# Side-chain changes in a nanobody directed at a bacterial toxin

A phenylalanine on a largely helical face of the target, a bacterial toxin, stood out in the starting complex because the binder's framework, CDR2 and CDR3 all converged on its ring. The binder was a 124-residue nanobody (VHH). All structures were modelled, and all binding outcomes were predicted from them rather than measured.

Target sequence: MPDTPSFFVHEKADSDLEVIFDYSVERFGFSRAVNYVRAIEAMFNELASNPGSGKSFDPHRPHYLLKRVESHFIYYGVCENGIEVFRILHERMLPSRHLTGDLS

Starting nanobody: EVQLVESGGRLVRTGGSLRLSCAASGFPGDEFVMGWFRQAPGKEREVVAAIFIGIGIIWHADFVKGRFTISRDNAKNTVYLQMNSLKPEDTAVYYCAAEDLDDDDNDDDEIYYWGQGTQVTVSS

Structure prediction before any mutation:
Amino acid sequence: MPDTPSFFVHEKADSDLEVIFDYSVERFGFSRAVNYVRAIEAMFNELASNPGSGKSFDPHRPHYLLKRVESHFIYYGVCENGIEVFRILHERMLPSRHLTGDLS
Amino acid sequence: EVQLVESGGRLVRTGGSLRLSCAASGFPGDEFVMGWFRQAPGKEREVVAAIFIGIGIIWHADFVKGRFTISRDNAKNTVYLQMNSLKPEDTAVYYCAAEDLDDDDNDDDEIYYWGQGTQVTVSS
């Protein structure tokens, strides 16, 4: 039986999720906001099962990857049995401005 | 089958406090969202607060921030709504609601499980 890959959500990414949900409720209503968070979590599970499917975004940090979900990018690193999620940033945000604290 | 049982609604005076409880049973998985909705006479049902079990997001509607707090009992699937500084406009039937986050068949935009409601009346 294969081991079940897992994901770990860092504190800043956890806060990103809360901000995303709050904004989504305001813009789209509660039910659609719940579905948005479900889509993000489903992508965490997909990435945990296939960590290399993301794209490199910083040539100075080649083991850090990103993957799109809806209008956001998940910024994550590969672990021995899954992934760790550092940030979840809107697609129009500049990663260098928002990742320095998490990746340093 | 999922069942949600609310309790704790009663008559209180303006400025008073009240704690609502929602006991949940029958969920097949460990990840779901539970929330409190309310419906005043002649008004549409509106979401008050929610908590994601599993991923851990806690959310409150702006009209209750600072006054109401959603929480849960980690040992049980019981969710609470602590209601402080109550106003007459908080008078409503309060409903517990839930959606199973592990169920791939839930791709529409609606909450699937509802309690029967508990009446909160805030007097002047």
């Amino acid at each position: 039986m294969p081991d079940t890959p897992s994901f770990f959500v860092h504190e800043k990414a956890d806060s990103d999720l809360e901000v995303i949900f709050d904004y989504s409720v305001e813009r789209f209503g509660f039910s659609r906001a719940v579905n948005y968070v479900r889509a993000i979590e489903a992508m965490f599970n997909e990435l945990a099962s296939n960590p290399g499917s993301g794209k490199s975004f910083d040539p100075h940090r080649p083991h850090y990857l990103l993957k799109r979900v809806e209008s956001h990018f998940i910024y994550y690193g590969v672990c021995e049995n899954g992934i760790e999620v550092f940030r979840i940033l809107h697609e129009r945000m500049l990663p260098s401005r928002h990742l320095t604290g998490d990746l340093s | 089958e999922v069942q949600l049982v609310e309790s704790g609604g009663r008559l209180v005076r303006t400025g008073g406090s009240l704690r609502l409880s929602c006991a949940a049973s029958g969920f097949p998985g460990d990840e779901f969202v539970m929330g409190w909705f309310r419906q005043a006479p002649g008004k549409e049902r509106e979401v008050v607060a929610a908590i994601f079990i599993g991923i851990g997001i806690i959310w409150h509607a702006d009209f209750v921030k600072g006054r109401f707090t959603i929480s849960r009992d980690n040992a049980k699937n019981t969710v609470y709504l602590q209601m402080n500084s109550l106003k007459p406009e908080d008078t409503a039937v309060y409903y517990c609601a839930a959606e199973d986050l592990d169920d791939d068949d839930n791709d529409d935009d609606e909450i699937y499980y509802w309690g029967q409601g508990t009446q909160v009346t805030v007097s002047s």

That phenylalanine was target F30. Numbering runs sequentially along each chain and follows no antibody scheme. Each mutant was compared with the parent sequence, meaning the best design at that point.

## 1. V33R+A50K+I57F+L101E

Binder V33 rested against target V34, A50 against target F30, and I57 against target L17, E18, F21 and V37, while binder L101 grazed target V34 and R38. The mutant was predicted to perform far worse than the parent sequence and was dropped. It could not be placed reliably on the target. Putting charges beside nonpolar residues may have been costly, but the changes were not separated.

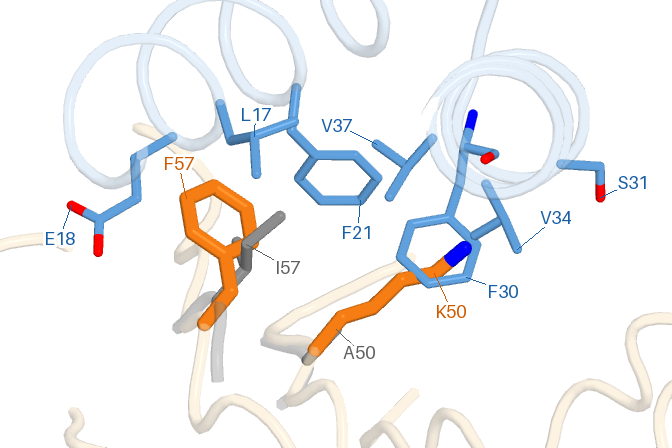
I57F and A50K laid onto the parent pose near target L17, F21, F30 and V34, with old side chains gray, new ones orange and target residues blue. Dashes in these pictures mark polar contacts in a single prediction; a bond that most other predictions lack is treated as absent in the text.

## 2. A50F

Binder A50, in CDR2, lay against target F30. With phenylalanine there, predicted binding went down, and alanine stayed. The new ring still met F30, but binder I55 lost target L17 and binder D109 stopped packing against target R32. The added bulk probably displaced the binder.

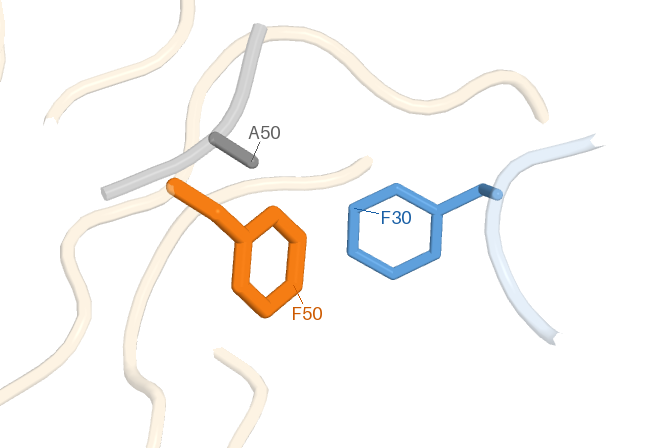
A50F beside target F30.

## 3. E99T

Binder E99, in CDR3, formed a salt bridge with target R38. The mutant's computed affinity was about maintained, and the parent sequence was kept. T99 only brushed target V34. Elsewhere, binder I55 traded target L17 for F7 and binder Y112 reached target F30, while binder I57 lost target V37 and D109 its hydrogen bond to target S31. The salt bridge appeared dispensable, or its loss was offset.

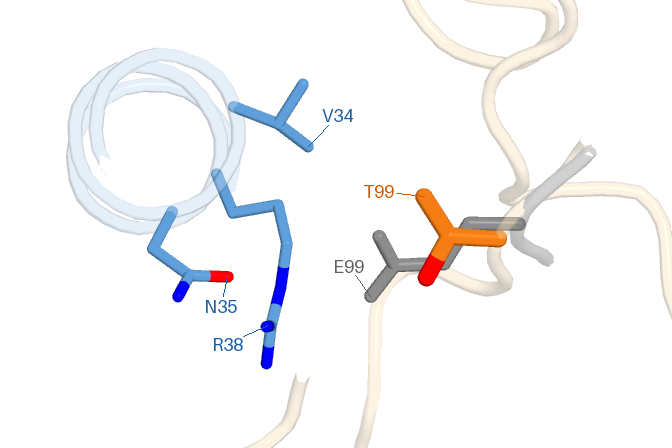
E99T with target V34, N35 and R38.

## 4. F52T

The ring of binder F52, in CDR2, covered target F21, V34 and V37. In the prediction, the binder bearing F52T greatly underperformed the parent sequence and was discarded. No dependable bound arrangement emerged. Threonine was probably too short and polar to cover this hydrophobic patch.

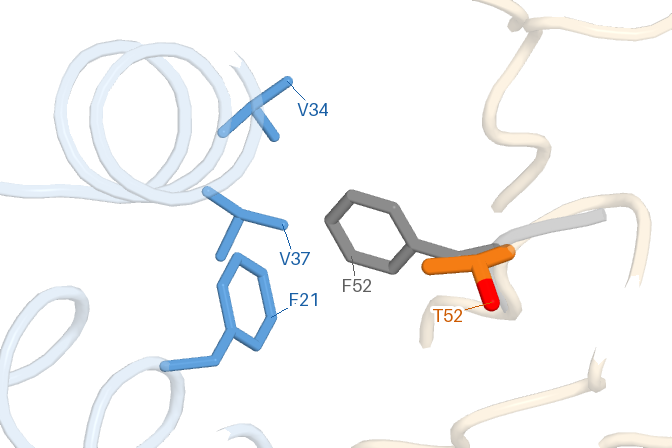
F52T laid onto the parent pose near target F21, V34 and V37.

## 5. E31Y

Binder E31, in CDR1, sat near another negative charge, target E41. The modelled mutant performed on par with the parent sequence and was not adopted. Y31 lay against target F7 and E41, while binder D109 lost its packing with target R32. Exchanging possible repulsion for aromatic contact brought no clear benefit, and the contacts did not show why.

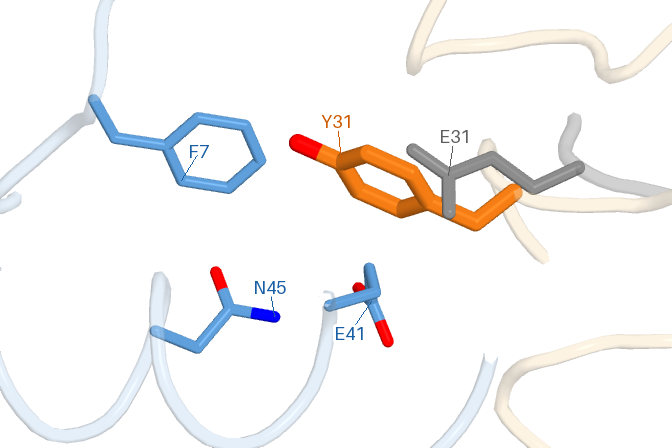
E31Y with target F7, E41 and N45.

## 6. I57V

Binder I57, in CDR2, spanned target L17, E18, F21 and V37. Predicted binding after I57V was level with that of the parent sequence, so isoleucine remained. The shorter valine reached only L17, and binder D109 again lost its packing with target R32. Isoleucine's wider reach apparently contributed little.

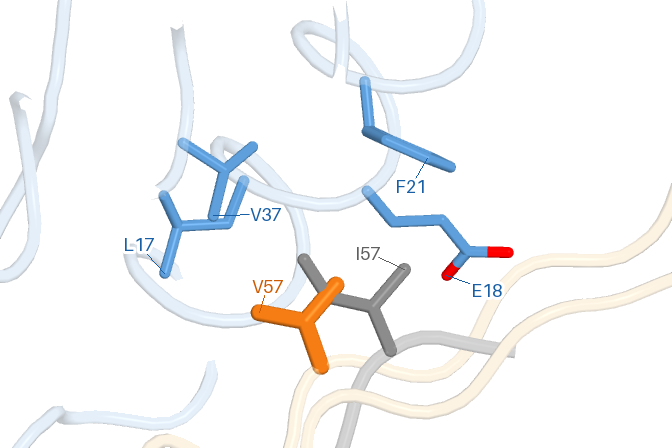
I57V with target L17, E18, F21 and V37.

## 7. I57L

The same binder isoleucine, touching target L17, E18, F21 and V37, was replaced by its isomer. This mutant was predicted to perform better and became the parent sequence. L57 kept the same partners. Binder E31 gained contact with target E41 and a hydrogen bond to target N45, and binder I55 reached target V37, although D109 no longer packed against target R32. Leucine branches farther from the backbone than isoleucine or valine, which may have let the loop settle more comfortably.

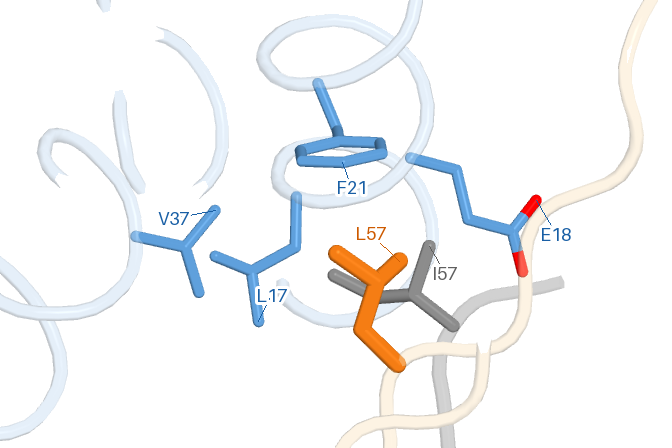
I57L with target L17, E18, F21 and V37.

## 8. A50R

The methyl group of binder A50 contacted target F30. With arginine in its place, expected binding went down sharply, and the change was dropped. Modelling gave no trustworthy complex. A long, charged side chain probably found neither room nor a compensating partner in this nonpolar spot.

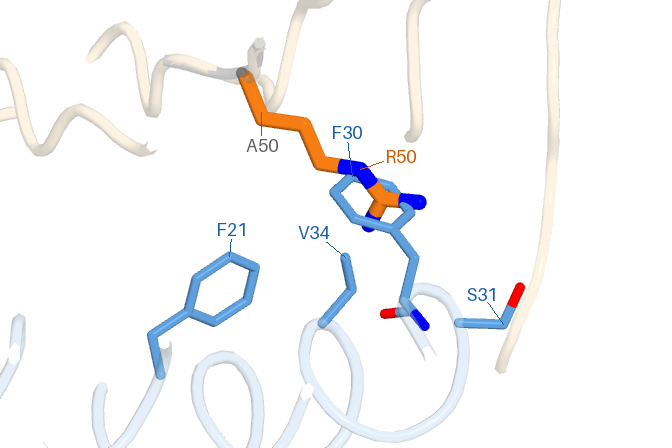
A50R laid onto the parent pose near target F21, F30, S31 and V34.

## 9. F52M

Binder F52 lay across target F21, V34 and V37. The mutant's predicted affinity decreased greatly, and phenylalanine was retained. M52 held only V37. Binder E31 also lost target E41 and N45, and the salt bridge from binder E99 to target R38 broke. Hydrophobicity alone seemed insufficient, as a flexible chain lacks the broad, flat face of a ring.

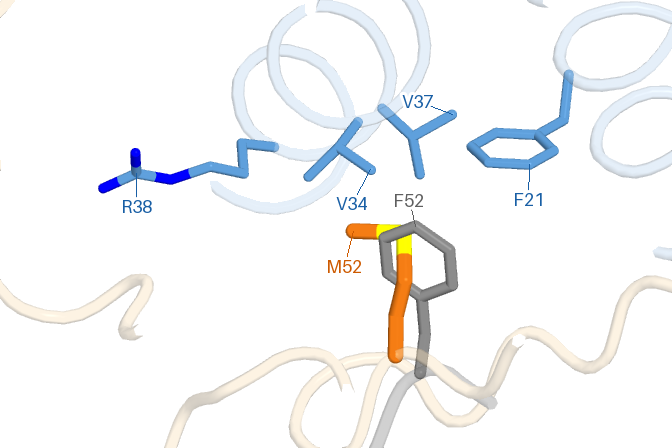
F52M with target F21, V34, V37 and R38.

## 10. A50Y

Binder A50, next to target F30, was changed to tyrosine. The resulting binder was computed to underperform the parent sequence and was set aside. Y50 touched target F30 and V34, but binder F37 lost F30, binder E31 lost its packing with target E41, and binder I55 shifted from target L17 to F7. As with phenylalanine, a larger residue seemed to fit only at the expense of other contacts.

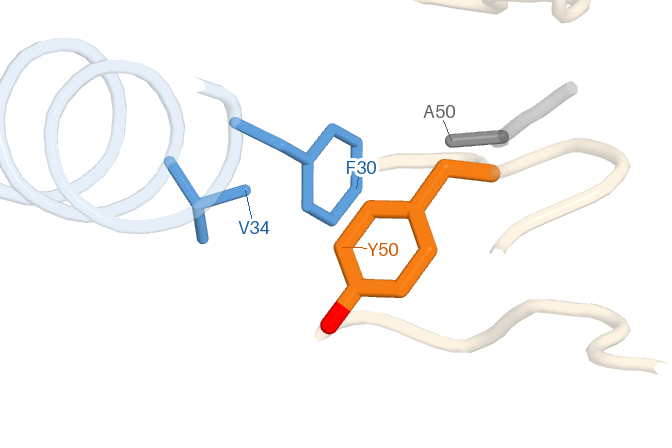
A50Y with target F30 and V34.

## 11. D108H

In the current parent sequence, binder D108 of CDR3 formed a salt bridge with target R38. The mutant was predicted to perform about equally, and aspartate stayed. H108 instead made a backbone hydrogen bond with target N35. Like E99T, this suggested that an individual charge pair with R38 mattered little.

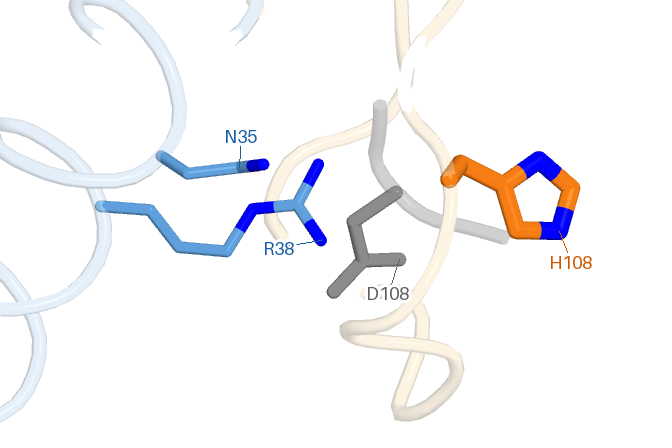
D108H with target N35 and R38.

## 12. F52T

Binder F52, still against target F21, V34 and V37, was changed to threonine, now with I57L present. Computed binding was far worse than that of the parent sequence, which was kept. Again the binder found no reliable placement, suggesting that leucine at 57 could not make up for the missing ring.

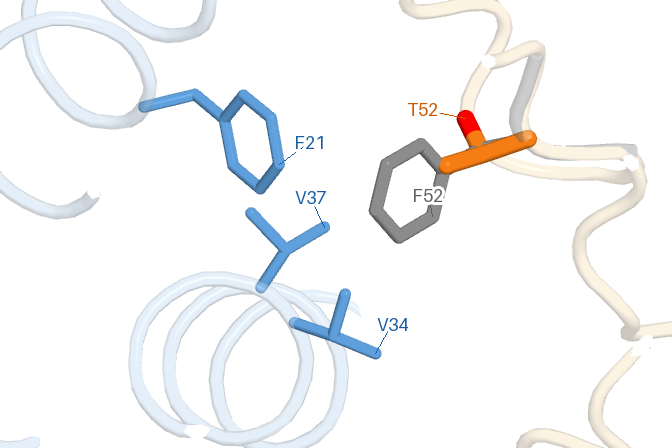
F52T overlaid on the parent pose beside target F21, V34 and V37.

## 13. L101F

Binder L101, in CDR3, leaned on target R38. Against the target, the mutant was predicted to perform better, and L101F was carried forward. F101 itself only skimmed R38, but binder V33 and F52 now both reached that arginine. Binder I55 gained target F7 while losing target L17, V37 and a backbone hydrogen bond with E41. The benefit may have come from this wider rearrangement, since the ring's own contacts did not explain it.

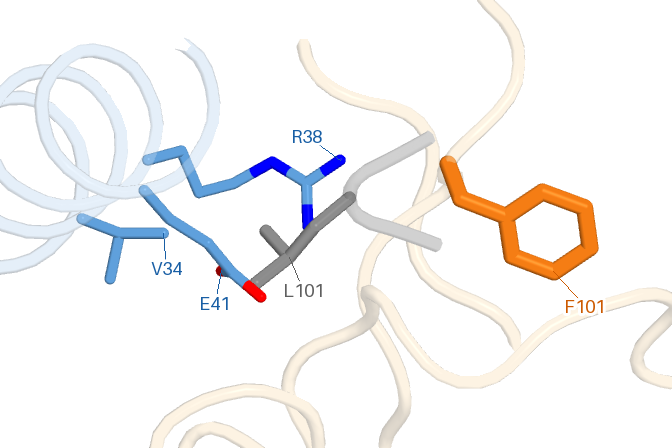
L101F with target V34, R38 and E41.

## 14. V33L+G54K+E99L+N106T

Binder V33 and E99 both touched target R38, the latter also forming a salt bridge. Binder G54 grazed target F7 and E41, and binder N106 had no persistent partner. Predicted binding went up, and all four changes entered the parent sequence.

L33 settled against target V34, while K54 lay along target F7 and hydrogen-bonded to target N45. L99 made only glancing contact with target V34 and R38, and T106 remained unengaged. Binder F101 gained a backbone hydrogen bond with target R38 and contact with E41, binder E110 hydrogen-bonded to target S31, and binder F52 lost R38. The new interactions plausibly outweighed the lost salt bridge, but no single change could be credited.

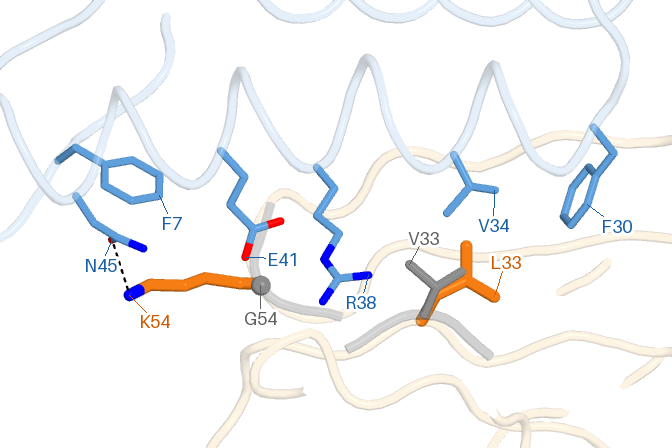
G54K and V33L with target F7, F30, V34, R38, E41 and N45.

## 15. W59V

Binder W59, in CDR2, stretched over target F21, V25 and F30. The mutant's modelled affinity decreased, and tryptophan was retained. V59 reached only F21, and binder A50 also lost target F30. The broad indole probably bridged a surface that valine was too small to span.

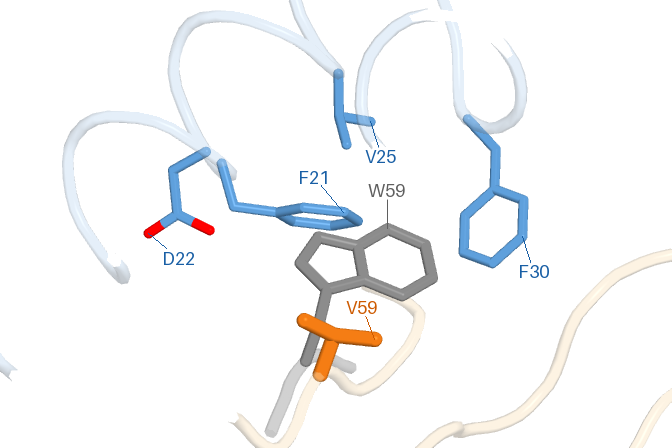
W59V with target F21, D22, V25 and F30.

## 16. I55W

Binder I55, in CDR2, nestled against target F7, E41 and F44. The binder bearing I55W was predicted to fall far short of the parent sequence and was discarded. W55 kept those partners and added target L17 and V37, while binder L33 reached target F30 and binder K65 paired with target D22. However, binder E31 and K54 lost their hydrogen bonds to target N45, K54 left target F7, and binder D62 approached the like-charged target D22. The indole may have wedged the N45 edge of the interface open despite touching more residues.

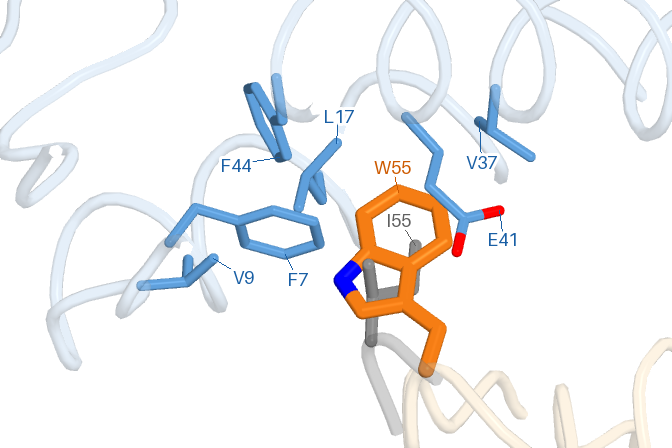
I55W with target F7, V9, L17, V37, E41 and F44.

## The best design and what the target favored

The best design was mutant 14, which carried V33L+G54K+I57L+E99L+L101F+N106T relative to the start. It was predicted to bind far better than the starting nanobody, and its interface was modelled with confidence.

Final sequence: EVQLVESGGRLVRTGGSLRLSCAASGFPGDEFLMGWFRQAPGKEREVVAAIFIKIGLIWHADFVKGRFTISRDNAKNTVYLQMNSLKPEDTAVYYCAALDFDDDDTDDDEIYYWGQGTQVTVSS

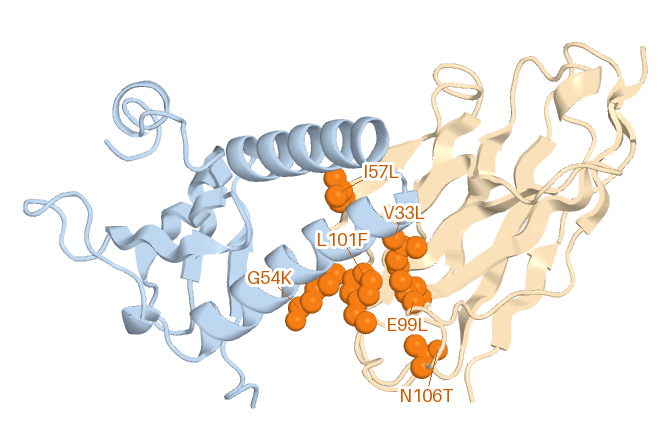
The final complex, with the target pale blue, the binder pale orange and side chains that differ from the start as orange spheres.

The predictions favored a closely fitted hydrophobic CDR2 as the core of the interface. Binder position 52 called for an aromatic ring over target F21, V34 and V37, and position 59 for a broad side chain across target F21, V25 and F30. Leucine suited binder position 57, a medium aliphatic residue suited 55, and a small one suited 50. Around this core, the models preferred phenylalanine at binder position 101, along with L33, K54, L99 and T106 as a group. Individual salt bridges to target R38 appeared optional. The predictions argued against bulk or positive charge at binder position 50, tryptophan at 55, and removal of the rings at 52 or 59.